Researcher: The target is a LytTR family transcriptional regulator from Dyadobacter: MNTFTPFNPLSGQLSPKPVHISVHFMGRTITIAAEHITFLEGDGNYTYVYTCAGRKYLICKTLKWLACKLDTNFVRVHKSFLVNAHYVIGCAEDGRALKMRCGNEAAVSRRKTKEIISIFGERVERISA

The starting binder is a nanobody: EVQLLESGGGEVQPGGSLRLSCAASGFKLSFYRTSWYRQAPGKQREWVSHIEILGGIKYAESVKGRFTISRDNAKNTLYLQMSSLRAEDTAVYYCARQEPGPGGLRNVWGQGTLVTVKP

The predicted pose of the binder on its target:
């Protein structure tokens, strides 16, 4: 067990490579693995990236661009919110809000509520209002 | 408690087939990214295939076209159908689920099941 590691870069087949996004902050580039992102919040031409460590970054990319870049674990729940399904811990009974592991809520657009209840309603804790 | 229990390993001739199963308890498989990994003696554990929470499936290049991952939600069981087996497929096969941890996502592992492809 301790004689092995989970990855072998010398094999003929690579392990899955995590999807990353690059953010620019005060003249430097920060790389964030998609698995560390809890959700994203769009604001016009900008997007806030929230991480599991509790950090928040602002990047000059649209939410639509990021939705195309990120993998299938992310769900567009609102014109302004893209959530990582791994970090959803609660769903309102009406499907209009999701509680994220970081403590924040993501609003769910009216037309998405049936889809979101279908994905999360049995998976996570019900939030009572 | 969360448990993953692999079965279906055994000895097989080159070119043969096996179906591995991973019975999950204490959680629903469909709620997590779930994966197969393998580890040959003296080598690092390597990723084989996974199903994402929302259903996307991916394979390691070395097994693509020969292995098929699937999930039966009613039985809460993850499968790996292996065909056209080769000597280099000999390994202990593990299922895993990915879950939130203090520093991000981490794997929770099963016990493993041994697959031996006879030379």
């Amino acid at each position: 067990m301790n004689t092995f590691t989970p990855f072998n870069p010398l094999s003929g087949q690579l392990s899955p490579k995590p999807v990353h996004i690059s953010v620019h902050f005060m003249g430097r580039t920060i790389t964030i693995a998609a698995e560390h992102i809890t959700f994203l919040e769009g604001d016009g031409n900008y997007t806030y990236v929230y991480t599991c460590a509790g950090r928040k970054y602002l990047i000059c990319k649209t939410l639509k661009w990021l939705a195309c870049k990120l993998d299938t674990n992310f769900v567009r729940v609102h014109k302004s919110f893209l959530v990582n399904a791994h970090y959803v811990i609660g769903c309102a009974e009406d499907g209009r809000a999701l509680k994220m592991r970081c403590g924040n809520e993501a609003a769910v657009s009216r037309r998405k509520t049936k889809e979101i209840i279908s994905i999360f309603g049995e998976r996570v804790e019900r939030i009572s209002a | 408690e969360v448990q993953l229990l692999e079965s279906g390993g055994g000895e097989v001739q080159p070119g043969g087939s096996l179906r591995l199963s991973c019975a999950a308890s204490g959680f629903k498989l469909s709620f997590y990214r779930t994966s197969w990994y393998r580890q040959a003696p003296g080598k690092q554990r390597e990723w084989v295939s996974h199903i994402e929470i929302l259903g996307g499936i991916k394979y390691a290049e070395s097994v693509k076209g020969r292995f098929t991952i699937s999930r039966d939600n009613a039985k809460n069981t993850l499968y790996l159908q292996m065909s056209s087996l080769r000597a280099e497929d000999t390994a202990v096969y593990y299922c895993a689920r990915q879950e939130p941890g203090p520093g991000g996502l981490r794997n929770v592992w099963g016990q493993g099941t041994l697959v031996t492809v006879k030379p």

How does it sit on the target?

Modeller: The structures, and whether each edit strengthens, weakens or maintains binding, are computed rather than measured. Numbering is sequential along each chain, with no antibody scheme.

In CDR1, binder Phe31 rests against target Glu122 and Arg123, with a backbone hydrogen bond to the latter. In CDR2, Ile53 meets target Ala85, His86 and Arg123, while Leu54 covers Asn73, Val75 and Ile119. Binder Glu52 touches target Asn73, near the similarly charged Asp71. In CDR3, Pro100 lies against target Tyr87 and Arg101, and Leu105 against Glu35 and His86. Framework Trp47 contacts target Ser15 and Pro16.

Researcher: Each step edits the best design so far. What do p.Arg33Ile and p.Leu105Ile do to the starting binder?

Modeller: They are predicted to destabilize the complex greatly. Arg33 grazed target His86, and Leu105 sat against Glu35 and His86. The variant cannot be placed reliably, so its contacts are unknown, and neither edit can be blamed alone.

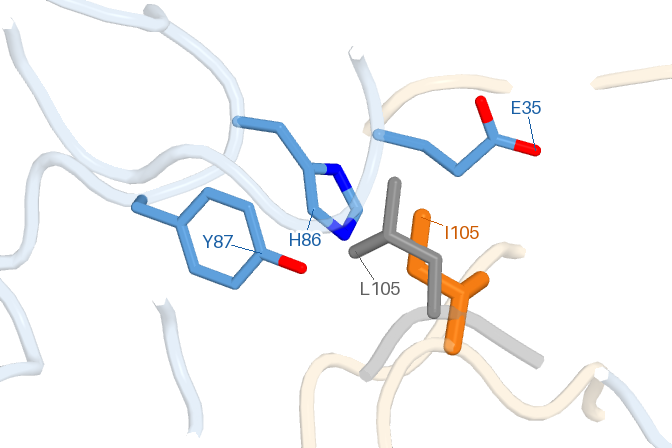
The p.Leu105Ile edit, with the old side chain gray, the new one orange, and target Glu35, His86 and Tyr87 blue. Each close-up shows one of several predicted models, with close polar atoms joined by dashes; the discussion ignores those that don't recur across predictions.

Researcher: What about p.Gly104Pro in CDR3?

Modeller: It is predicted to be deleterious. Glycine lightly touched target His36, Cys52 and Tyr87, and the proline variant has no dependable pose. The loop may need glycine's small size or backbone freedom.

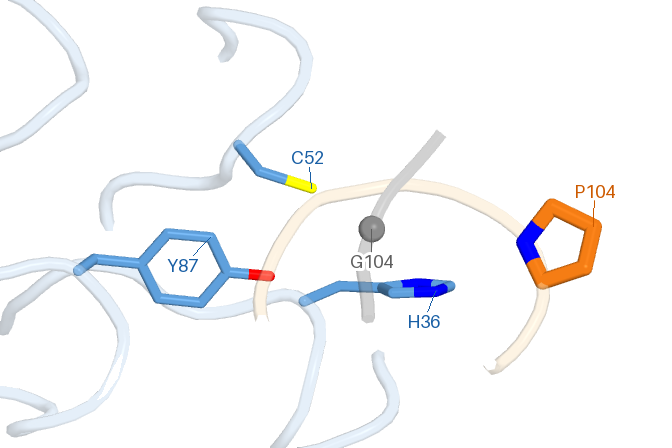
The p.Gly104Pro variant laid onto the earlier pose, near target His36, Cys52 and Tyr87.

Researcher: And p.Leu54Asn with p.Gly103Arg?

Modeller: That variant is predicted to bind far more weakly, with uncertain placement. Leu54 covered target Asn73, Val75 and Ile119, while Gly103 brushed His36. A polar amide may suit that largely hydrophobic patch poorly, though the bulky arginine could also matter.

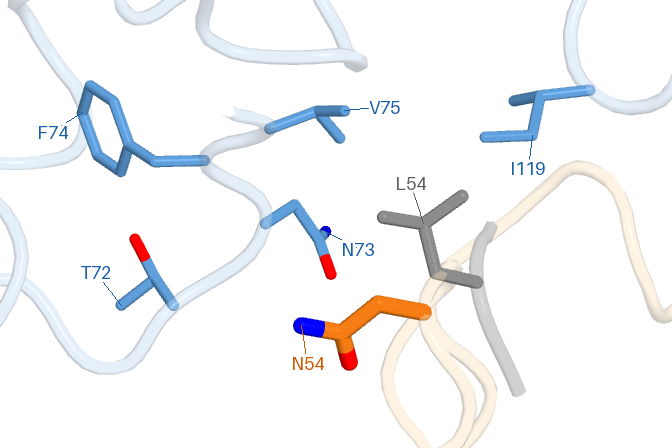
The p.Leu54Asn edit beside target Asn73, Val75 and Ile119.

Researcher: How does p.Gln98His fare?

Modeller: It is predicted to be neutral. Neither side chain at this CDR3 position keeps a consistent target contact, and the starting design stays.

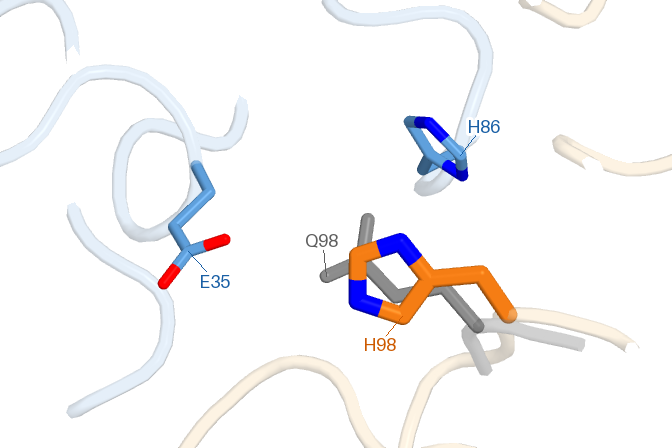
The p.Gln98His edit with target Glu35 and His86.

Researcher: What about p.Gly104Glu with p.Leu105Val?

Modeller: The pair is computed to be unfavorable. The original residues lay by target Glu35, His36, Cys52, His86 and Tyr87; the new contacts are unresolved. Losing glycine's flexibility or leucine's reach could each contribute.

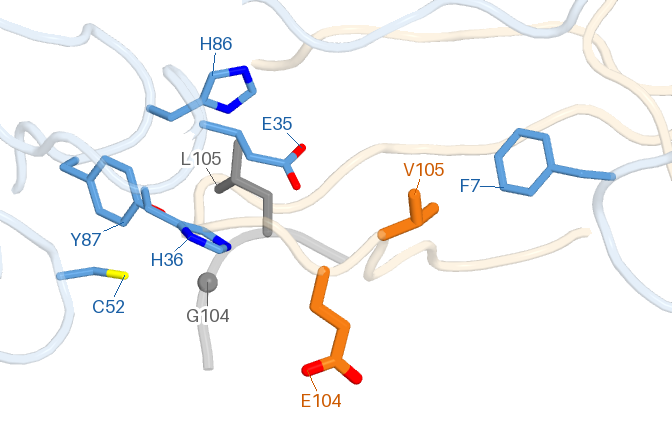
The p.Gly104Glu and p.Leu105Val edits overlaid on the earlier pose, near target Glu35, His36, His86 and Tyr87.

Researcher: And p.Arg33Met with p.Gly56Ser?

Modeller: They are predicted to stabilize the complex, and both carry forward. Met33 keeps arginine's light touch on target His86 and also brushes Asn73. Ser56, like glycine, only grazes Thr72. The pose shifts, so binder Glu52 gains a hydrogen bond to target Thr72 while Leu54 loses its packing against Asn73. That rearrangement may explain the gain, but neither edit is isolated.

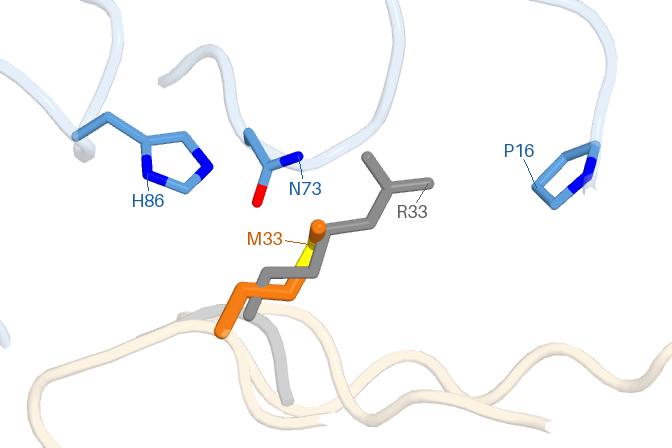
The p.Arg33Met edit with target Pro16, Asn73 and His86.

Researcher: What follows from p.Leu54Tyr and p.Ser56Ala?

Modeller: They are predicted to be very harmful. Leu54 rested on target Ile119 and Ser56 skimmed Thr72, but no trustworthy pose emerges for the variant. Tyrosine's ring may be too large for this spot.

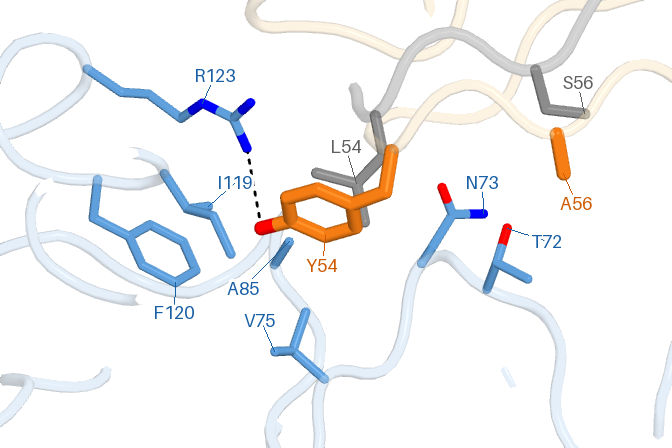
The p.Leu54Tyr and p.Ser56Ala edits near target Thr72, Val75 and Ile119.

Researcher: What does p.Leu105Asp do alone?

Modeller: It is computed to be highly unfavorable. Leucine lay against target Glu35, His86 and Tyr87. The new arrangement is uncertain, but aspartate removes hydrophobic surface and plausibly repels Glu35.

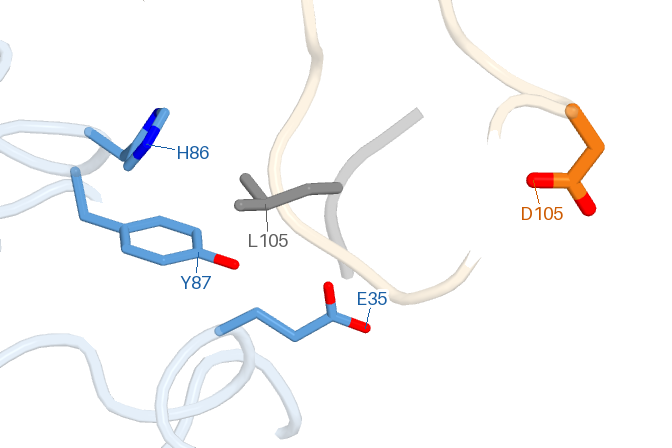
The p.Leu105Asp variant laid onto the earlier pose, beside target Glu35, His86 and Tyr87.

Researcher: And p.Phe31Met with p.Leu105Pro?

Modeller: Much weaker binding is predicted, with no reliable placement. Phe31 engaged target Glu122 and Arg123, and Leu105 met Glu35, His86 and Tyr87. Removing the aromatic ring while constraining CDR3 may disturb both patches.

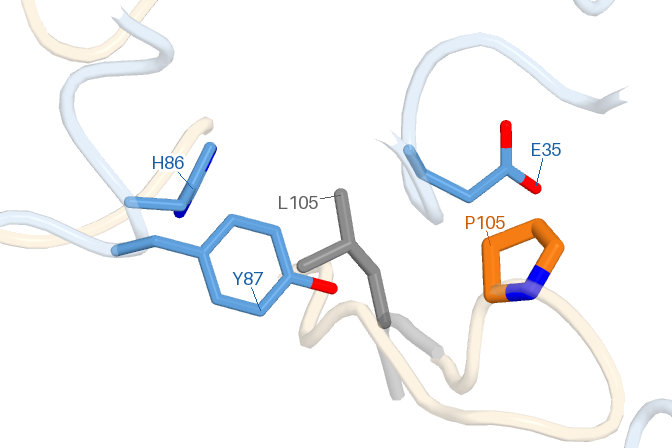
The p.Leu105Pro edit with target Glu35, His86 and Tyr87.

Researcher: How about p.Met33Asn with p.Ile53His?

Modeller: This step is predicted to be strongly deleterious. Met33 brushed target Asn73 and His86, while Ile53 pressed against Ala85 and His86. The replacements cannot be positioned with confidence, but both are more polar and may cover that surface less well.

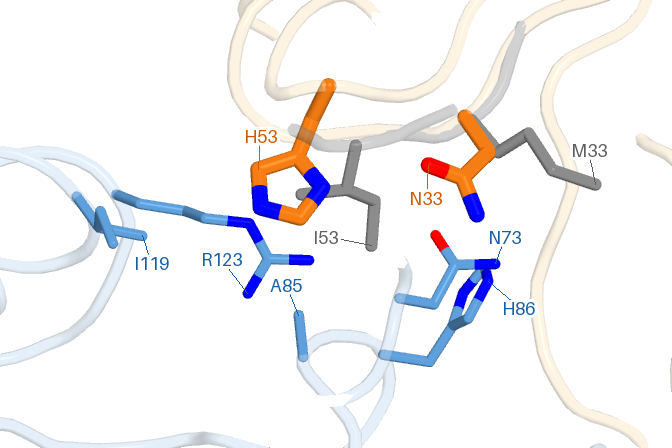
The p.Met33Asn and p.Ile53His edits overlaid on the earlier pose, near target Asn73, Ala85 and His86.

Researcher: What happens with p.Phe31Ile?

Modeller: It is predicted to destabilize the complex. Isoleucine still meets target Arg123, but loses the backbone hydrogen bond and the Glu122 contact. The pose shifts and binder Met33 settles against target His86, apparently without compensating. Phenylalanine's broad ring probably spans Glu122 and Arg123 better.

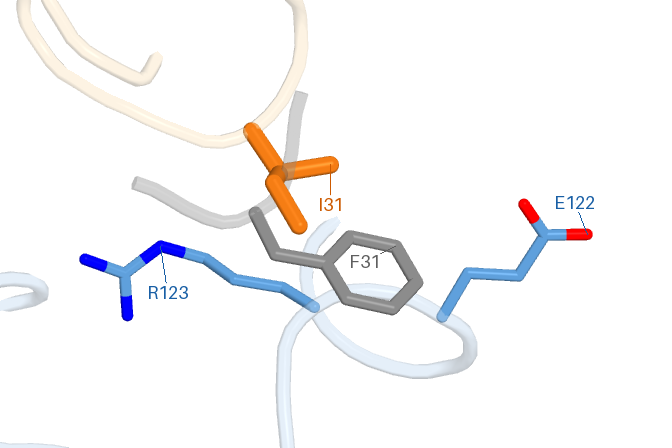
The p.Phe31Ile edit beside target Glu122 and Arg123.

Researcher: And p.Gln98Thr?

Modeller: It is predicted to be beneficial and joins the best design so far. Glutamine only grazed target His86, whereas threonine packs against it, as does binder Met33 in the shifted pose. A short, branched side chain may fit more snugly here. Histidine made no steady contact, although that was in the starting design.

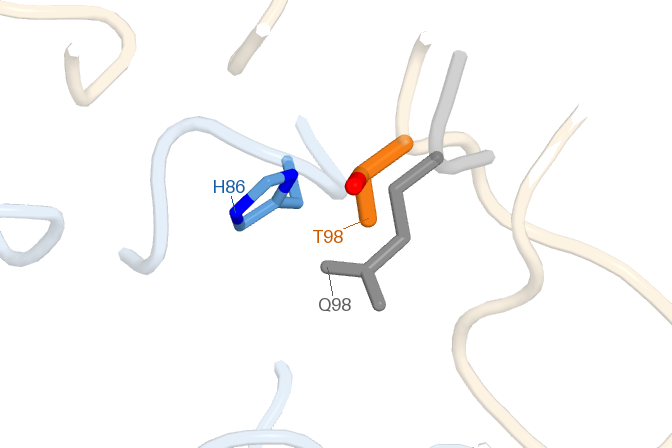
The p.Gln98Thr edit beside target His86.

Researcher: What about p.Pro100Ala with p.Asn107Arg?

Modeller: They are predicted to be harmless but bring no gain, so neither is kept. Ala100 retains proline's contacts with target Tyr87 and Arg101, suggesting the ring is dispensable. Binder position 107 trades a glancing contact with target Gln13 for one with Pro9.

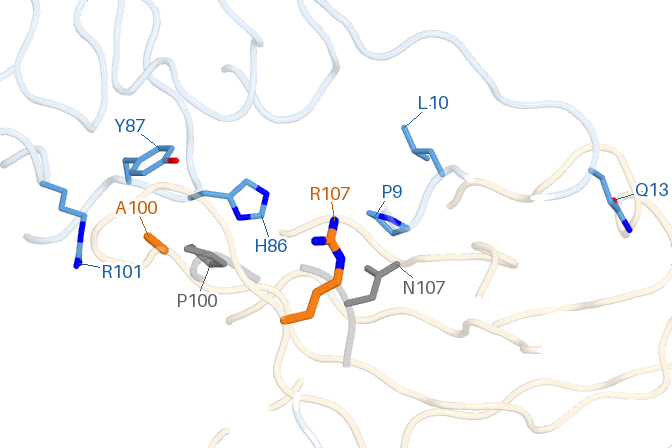
The p.Pro100Ala and p.Asn107Arg edits with target Pro9, Gln13, Tyr87 and Arg101.

Researcher: How do p.Leu54Asp and p.Gly101Ser fare?

Modeller: They are predicted to destabilize the complex severely, leaving its geometry unclear. Leu54 covered target Val75 and Ile119, whereas Gly101 had no lasting contact. A charge against that hydrophobic patch is the likelier cause, though serine could alter CDR3.

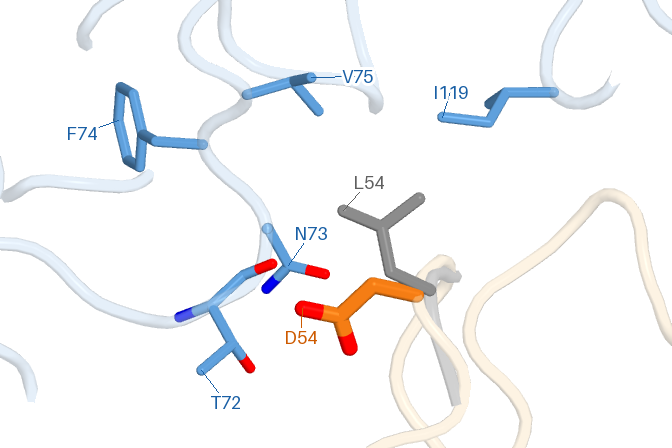
The p.Leu54Asp edit laid onto the earlier pose, near target Val75 and Ile119.

Researcher: And p.Gly101Ala with p.Gly104Tyr?

Modeller: The combination is computed to be very unfavorable and yields no convincing pose. Gly101 had no regular partner, and Gly104 skimmed target His36, Cys52 and Tyr87. As with proline and glutamate, the loop may not accommodate tyrosine at 104, though alanine's share is unknown.

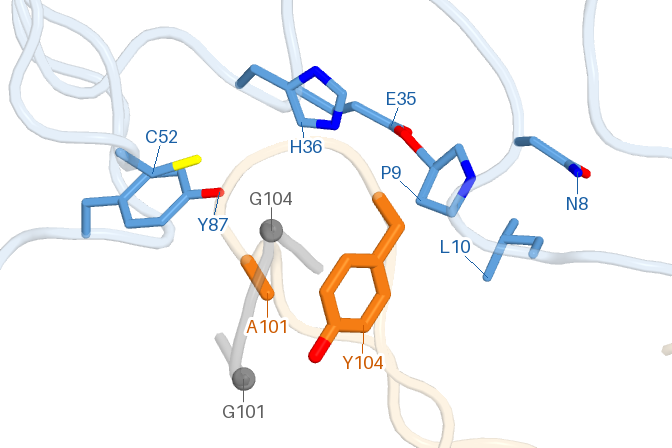
The p.Gly101Ala and p.Gly104Tyr edits overlaid on the earlier pose, near target Pro9, His36, Cys52 and Tyr87.

Researcher: What do p.Leu105Lys and p.Asn107Thr do?

Modeller: The variant is predicted to bind far more weakly, and its contacts cannot be assigned. Leu105 sat against target Glu35, His86 and Tyr87, while Asn107 just reached Gln13. Lysine could in principle pair with Glu35, but leucine's nonpolar shape seems to matter more.

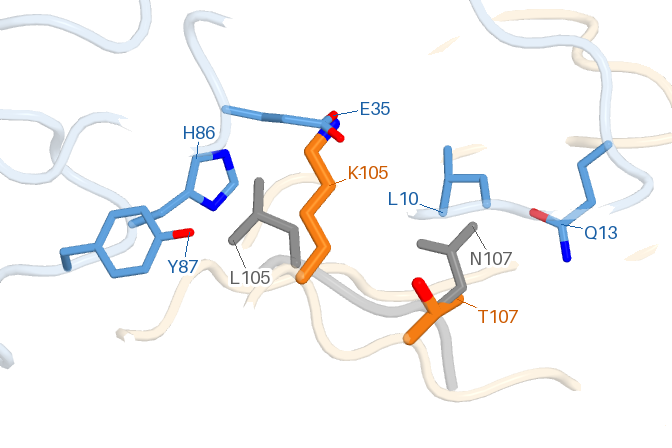
The p.Leu105Lys and p.Asn107Thr edits overlaid on the earlier pose, near target Gln13, Glu35, His86 and Tyr87.

Researcher: And p.Leu54Val with p.Ser56Trp?

Modeller: Together they are predicted to be helpful, and both are kept. Val54 retains target Ile119 but loses Val75, and Trp56 lies against Thr72, which serine only brushed. The pose shifts, adding a hydrogen bond from binder Lys58 to target Thr72. Fuller coverage of Thr72 may explain the gain, though the edits cannot be credited separately.

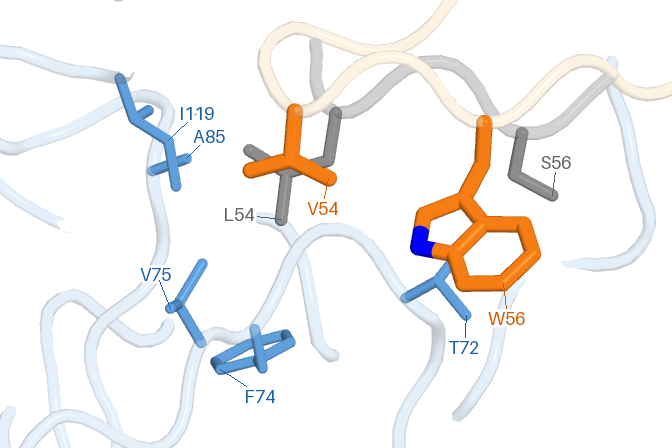
The p.Leu54Val and p.Ser56Trp edits with target Thr72, Val75 and Ile119.

Researcher: Which design is best overall?

Modeller: The one carrying p.Arg33Met, p.Leu54Val, p.Gly56Trp and p.Gln98Thr relative to the start. It is predicted to bind far more tightly than the starting design, with moderate confidence in the modelled interface. Its sequence is: EVQLLESGGGEVQPGGSLRLSCAASGFKLSFYMTSWYRQAPGKQREWVSHIEIVGWIKYAESVKGRFTISRDNAKNTLYLQMSSLRAEDTAVYYCARTEPGPGGLRNVWGQGTLVTVKP

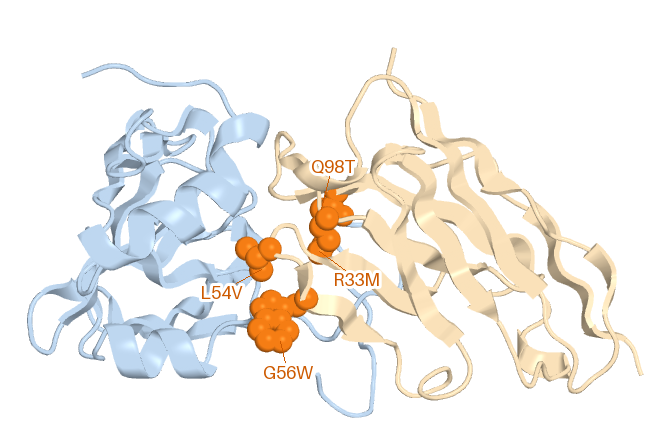
The whole final complex, with the target pale blue, the binder pale orange, and side chains that differ from the start as orange spheres.

Researcher: What does this target want from a binder?

Modeller: The predictions favor uncharged packing around target His86, supplied by binder Met33, Ile53, Thr98 and Leu105, and phenylalanine at 31 across target Glu122 and Arg123. They favor an aliphatic residue, leucine or valine, at 54 against target Ile119. Around target Thr72, the best design combines packing from Trp56 with hydrogen bonds from Glu52 and Lys58. Proline or alanine appears to serve at 100, against target Tyr87 and Arg101. Framework Gln44, Glu46, Trp47 and Trp109 contact the target stretch from Gln13 to Pro16, though no step tests them.

The predictions argue against isoleucine at 31, proline at 104 and aspartate at 105, each unfavorable alone. Every other replacement of Gly104 or Leu105 also fares worse, as do asparagine, aspartate and tyrosine at 54, but those all come in paired edits, so the case for avoiding each is less direct.